Mutating an antibody Fv against a DUF1653 domain-containing protein

The target is a DUF1653 domain-containing protein from Eubacteriales: MREVVVNRLYRHFKGNFYYVKDVAQHTETGEMMVVYQAMYGGYGTFVRPVDMFLEEVDPEREDNVTGQKYRFELYEK

The starting Fv, numbered sequentially along each chain: VH: QVQLVQSGAEVKKPGASVKVSCKAFGYTFTEHRMHWVRQAPGQGLEWVGWINPKKDITRYAQKFQGRVTMTRDTSISTAYMELSRLRSDDTAVYYCARLPDNVPNTVLAYWGQGTMVTVSS VL: DIQMTQSPSSVSASVGDRVTIACQASQSVDDDLNWYQQRPGKAPQLLIYKADNLESGVPSRFSGSGSGTDFTLTINSLQPEDFATYYCQQSEYIPRTFGGGTKLEIK

All structures and binding outcomes here are computed predictions, and none has been measured.

The first mutant is VL S28K, at a serine that only grazes target Tyr36, Phe46, Val47 and Arg48. It is predicted to bind more weakly than the starting design, which remains the incumbent. No reliable pose emerges, but a long, positive side chain may be unwelcome beside target Arg48.

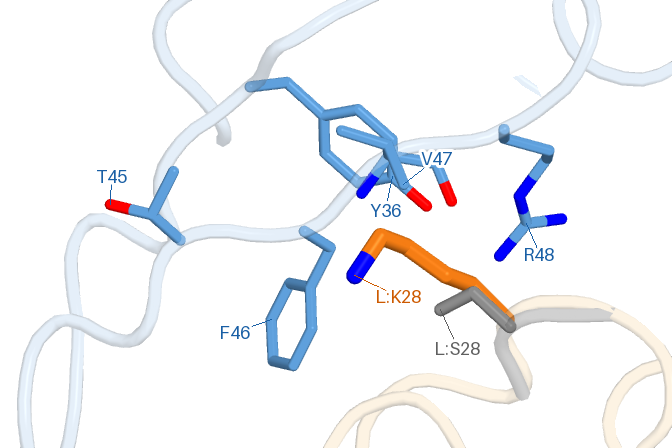
VL S28K is laid onto the earlier pose near target Tyr36, Phe46 and Arg48, with the old side chain gray, the new one orange and target residues blue. Throughout, dashed lines are the polar contacts of just the one model drawn; the description keeps to bonds found in a majority of the models.

VL Y93W replaces a CDR-L3 tyrosine that hydrogen-bonds to target Arg48 and lies against Arg48, Met52 and Arg71. The calculation disfavors it. The mutant cannot be placed with confidence, so it is only an inference that the larger indole fits poorly among these side chains.

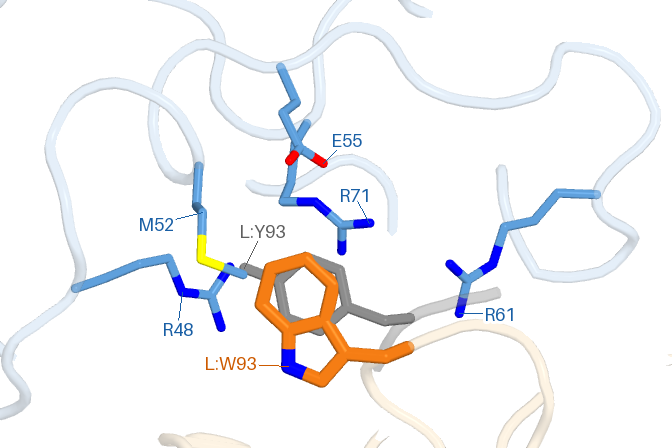
VL Y93W is shown with target Arg48, Met52 and Arg71.

VL Y93L and VL I94V together change that same tyrosine and the neighboring isoleucine, which rests on target Arg61. The result is a large predicted loss. There is no trustworthy model of the complex, and although both side chains shrink and could give up packing, neither can be singled out.

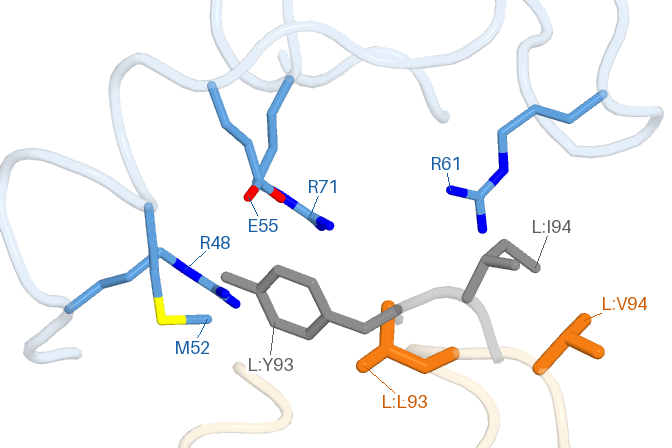
VL Y93L and I94V appear beside target Arg48, Met52, Arg61 and Arg71.

The next mutant combines VH W50R with VL D30Q. The tryptophan lies against target Glu60, while the aspartate forms a salt bridge with target Arg48, hydrogen-bonds to Tyr36 and touches Phe46. Weaker binding is predicted. The pose is uncertain, and the cost could come from losing the aromatic surface, the charge pair or both.

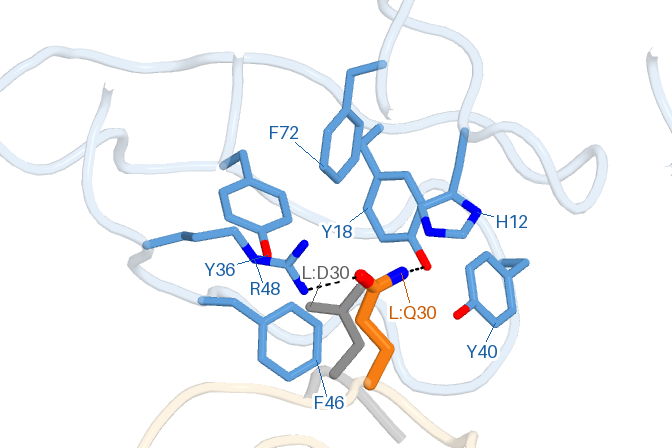
VL D30Q is shown among target Tyr18, Tyr36, Phe46 and Arg48.

VL Q27K and VL Y93H alter a glutamine lying on target Pro49 and Met52 and, again, the tyrosine bonded to target Arg48. The pair is disfavored by the calculation, leaving the starting design in place. No dependable contacts are available to explain this, though the lysine would add positive charge near an already basic patch.

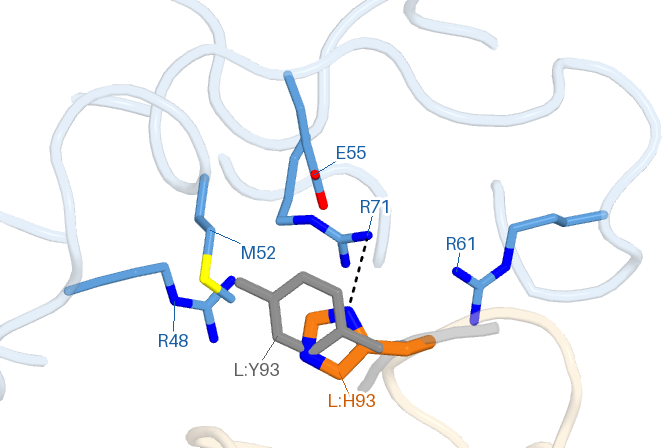
VL Y93H is drawn with target Arg48, Met52 and Arg71.

VL D32S and VL I94E change an aspartate salt-bridged to target Lys14 and the isoleucine on target Arg61. This mutant is predicted to bind more tightly and becomes the incumbent. VL Ser32 holds target Lys14 through a hydrogen bond, and VL Glu94 still lies against target Arg61, although near the like charge of Asp58. An acid beside the arginine plausibly outweighs that repulsion, but this comparison cannot divide the credit between the mutations.

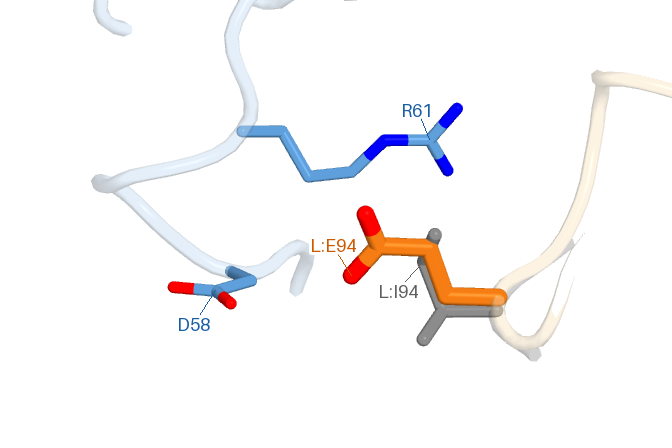
VL I94E is shown with target Asp58 and Arg61.

VH R33H replaces a CDR-H1 arginine that forms a salt bridge with target Glu60, hydrogen-bonds to its backbone and also contacts Glu62. It brings a predicted gain and is carried forward. The histidine gives up target Glu60 but keeps the packing and backbone hydrogen bond to Glu62. Elsewhere, VH His35 loses its bond to target Glu62, while VH Val103 reaches target Val65 and VH Thr106 bonds to target Lys14. The shorter side chain may let CDR-H3 settle closer to the target.

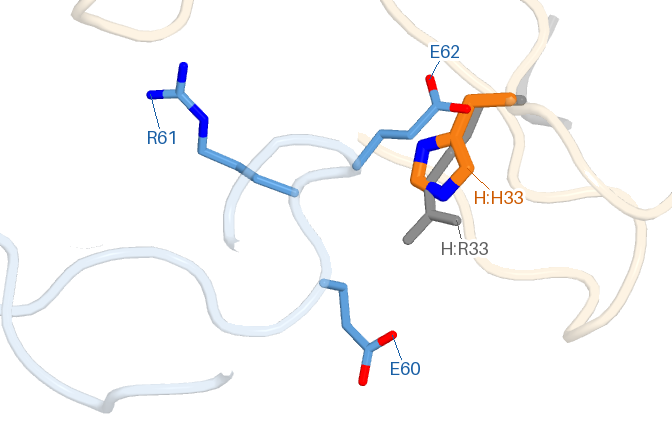
VH R33H appears alongside target Glu60, Arg61 and Glu62.

VH T106S removes a methyl group from the threonine that now bonds to target Lys14 and touches Asp63. The calculation favors it, making this the new incumbent. The serine leaves target Lys14 and hydrogen-bonds to Asp63. VH His32 gains a bond to target Glu62, VH Val103 shifts onto that glutamate, and VH Pro104 takes over the contact with target Val65. Without the methyl, the hydroxyl is probably freer to face the carboxylate.

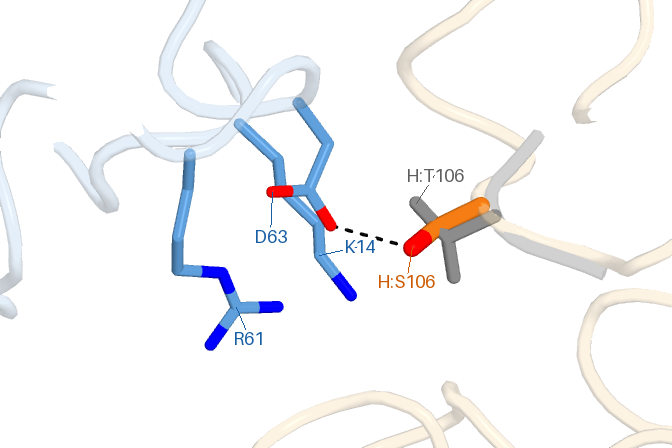
VH T106S is shown with target Lys14, Arg61 and Asp63.

VH K55D and VH V103N change a lysine paired with target Glu60 and a valine resting on target Glu62 and Asp63. The outcome is a predicted loss. VH Asp55 now sets acid against acid, VH Asn103 finds no lasting contact, and the VH His32 and Pro104 contacts disappear. Charge repulsion and lost packing are both reasonable explanations.

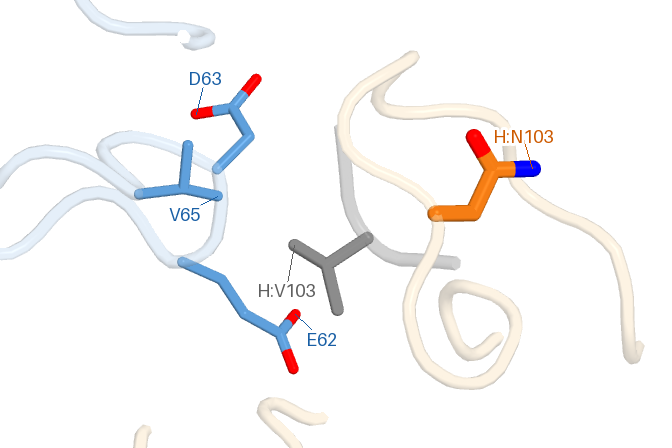
VH V103N is drawn near target Glu62, Asp63 and Val65.

VL Y93D puts an acid in place of the tyrosine on target Arg48, Met52 and Arg71. Predicted binding is about the same, and the incumbent stays. The aspartate loses target Arg48 and approaches the like charge of Glu55, but keeps Met52 and forms a salt bridge with Arg71. That charge pair may compensate for the ring, which is dispensable in this background.

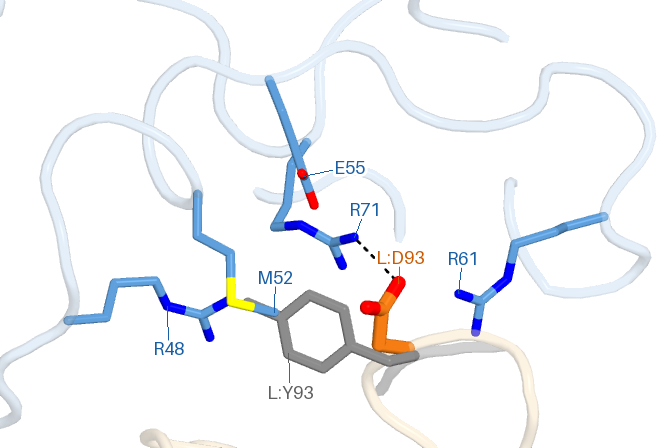
VL Y93D is shown among target Arg48, Met52, Glu55 and Arg71.

VH R59H changes a CDR-H2 arginine that lies across target Asp58 and Glu60, forming a salt bridge with the former. The calculation has no clear preference, so the arginine is retained. Histidine only brushes target Asp58, while VL Asp30 gains packing on target Tyr36 and Phe46. Either the bridge is worth little or such adjustments offset its loss.

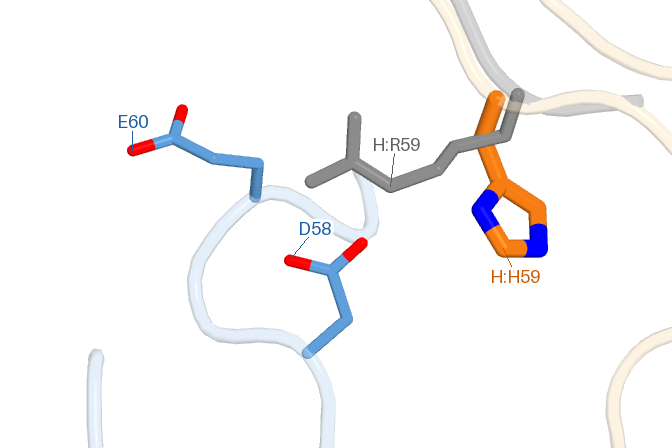
VH R59H appears with target Asp58 and Glu60.

VL E92Y replaces a glutamate that hydrogen-bonds to target His12 and forms salt bridges with both Arg48 and Arg71. The mutant is predicted to bind more weakly. Tyrosine keeps the backbone hydrogen bonds to target Arg61 and Arg71 and leans on Arg71, but the carboxylate's interactions are gone, as is the bond from VL Tyr93 to target Arg48. A neutral ring seems a poor substitute for an acid between arginines.

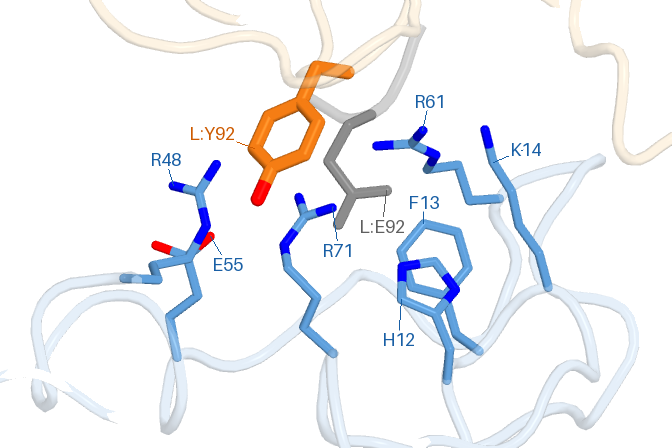
VL E92Y is shown with target His12, Arg48, Arg61 and Arg71.

VH P104G removes the CDR-H3 proline ring that sits on target Val65. The prediction is essentially unchanged, and the mutation is not kept. Glycine makes only glancing contact with target Lys14 and Val65, suggesting that the proline's packing and rigidity contribute little.

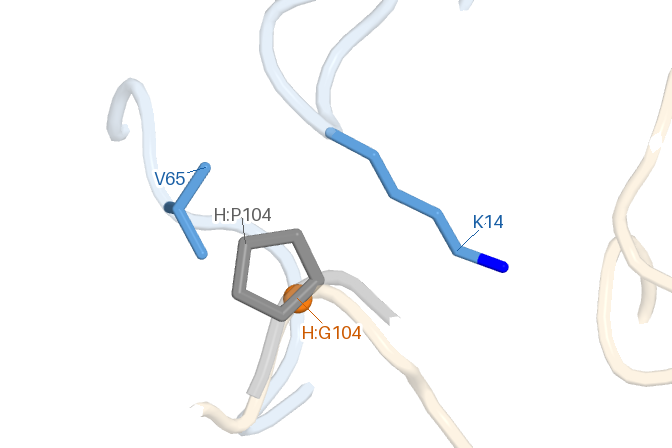
VH P104G is drawn beside target Lys14 and Val65.

VL S28T adds a methyl group to the serine that skims target Tyr36 and the strand from Phe46 to Arg48. It comes out level in the calculation, so serine stays. Threonine does rest against target Arg48, but this small extra contact apparently earns little.

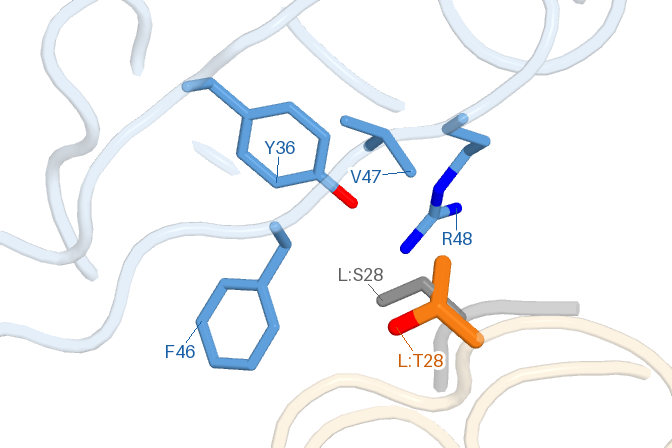
VL S28T is shown with target Tyr36, Phe46, Val47 and Arg48.

VH L99F enlarges a leucine lying against target Glu62. Neither a gain nor a loss is predicted, and the incumbent holds. Phenylalanine covers the same glutamate, although VH His32 loses its bond there. Either hydrophobic side chain seems able to supply this surface.

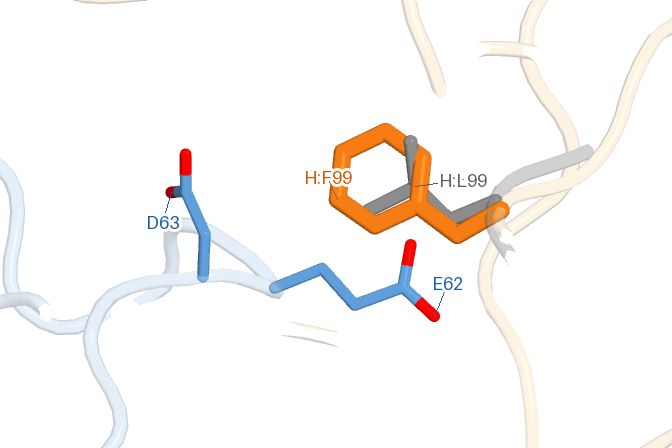
VH L99F appears next to target Glu62 and Asp63.

VH L99Q and VL S28E revisit the leucine on target Glu62 and the serine near target Phe46 and Arg48. Together they are disfavored by the calculation. The glutamine still touches target Glu62 and the new glutamate lies against target Phe46 and Arg48, without a salt bridge, but VH His32 and Val103 lose their contacts. A polar residue may unsettle CDR-H3, though the VL mutation could also be responsible.

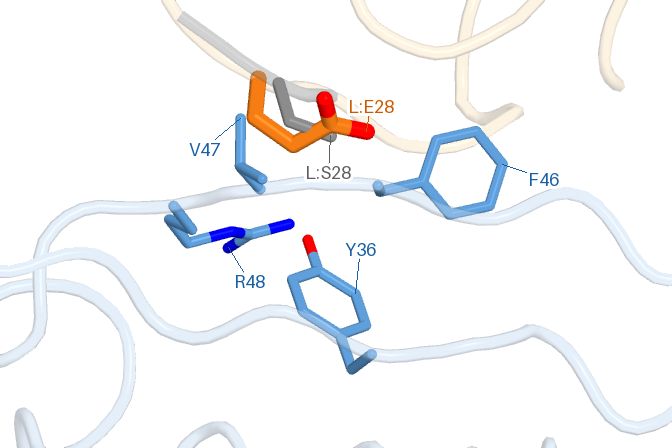
VL S28E is drawn with target Tyr36, Phe46 and Arg48.

VL E94I restores the original isoleucine where the incumbent's glutamate lies against target Arg61 and by now forms a salt bridge with it. The predicted loss is large. Isoleucine keeps the packing but cannot pair with the charge, and across the interface VH His32 and Val103 lose hold of the target. This isolates VL Glu94 as important in the incumbent and suggests that it drove the earlier gain alongside VL D32S.

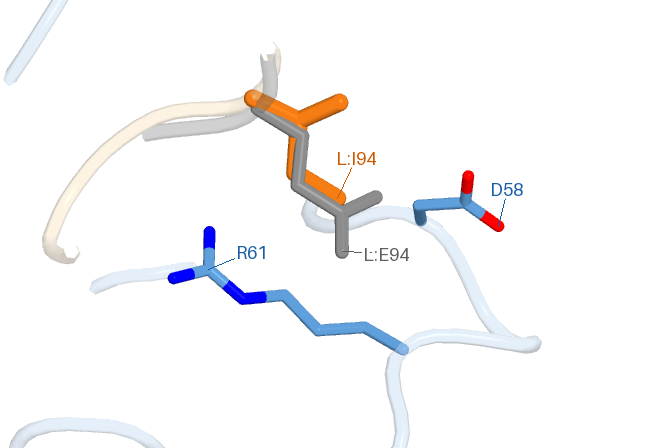
VL E94I is shown beside target Asp58 and Arg61.

VH V103I lengthens the valine that touches target Glu62 and Asp63. Predicted binding hardly moves, and valine is kept. Isoleucine meets the same residues, so its extra carbon appears to find nothing useful.

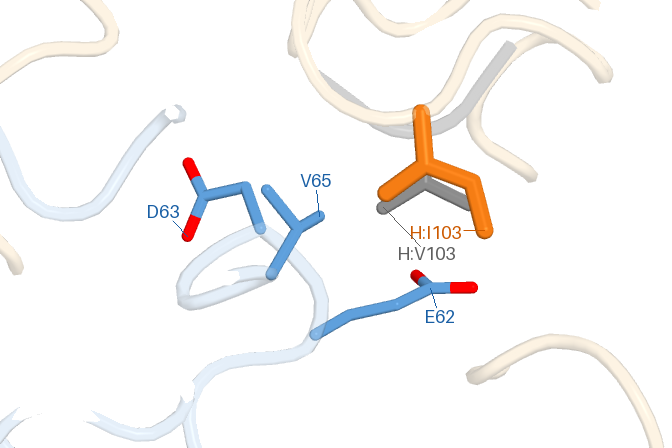
VH V103I appears with target Glu62, Asp63 and Val65.

The best design is therefore the incumbent carrying VH R33H, VH T106S, VL D32S and VL I94E, which is predicted to bind far more tightly than the starting Fv.

Its sequence: VH: QVQLVQSGAEVKKPGASVKVSCKAFGYTFTEHHMHWVRQAPGQGLEWVGWINPKKDITRYAQKFQGRVTMTRDTSISTAYMELSRLRSDDTAVYYCARLPDNVPNSVLAYWGQGTMVTVSS VL: DIQMTQSPSSVSASVGDRVTIACQASQSVDDSLNWYQQRPGKAPQLLIYKADNLESGVPSRFSGSGSGTDFTLTINSLQPEDFATYYCQQSEYEPRTFGGGTKLEIK

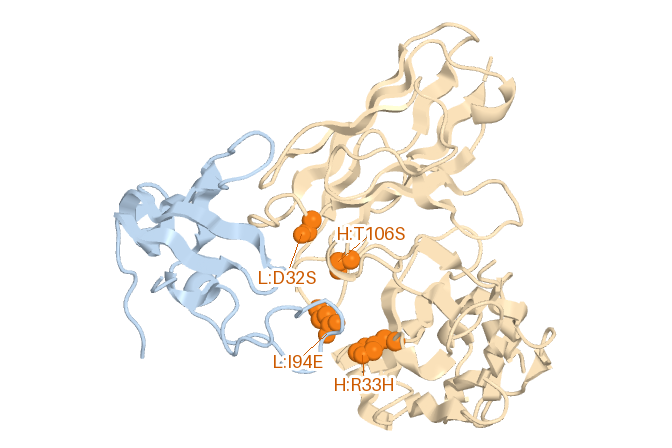
The whole final complex shows the target in pale blue and the binder in pale orange, with side chains that differ from the start as orange spheres.

The predictions favor a binder that meets the target's arginines with acids from VL. The clearest cases are VL Glu92, which engages target His12, Arg48 and Arg71, and VL Glu94, which pairs with target Arg61. VL Asp30 also bridges to target Arg48, though it is never mutated alone. VL position 93 accepts tyrosine or aspartate, and VL position 28 suits a small serine or threonine.

Against the target's acidic loop from Asp58 to Asp63, the predictions favor compact polar residues at two VH positions: His33 on target Glu62 and Ser106 bonded to target Asp63. Hydrophobic side chains at VH positions 99 and 103 supply packing, with some latitude in size. Not every salt bridge is needed here, since the arginines at VH positions 33 and 59 can each give way to histidine without a predicted cost.

The calculations argue against replacing the glutamates at VL positions 92 and 94 with bulky neutral residues, and against tryptophan at VL position 93 or lysine at VL position 28. More tentatively, because the evidence comes from paired mutations, they discourage an acid at VH position 55 facing target Glu60, and polar amides at VH positions 99 and 103.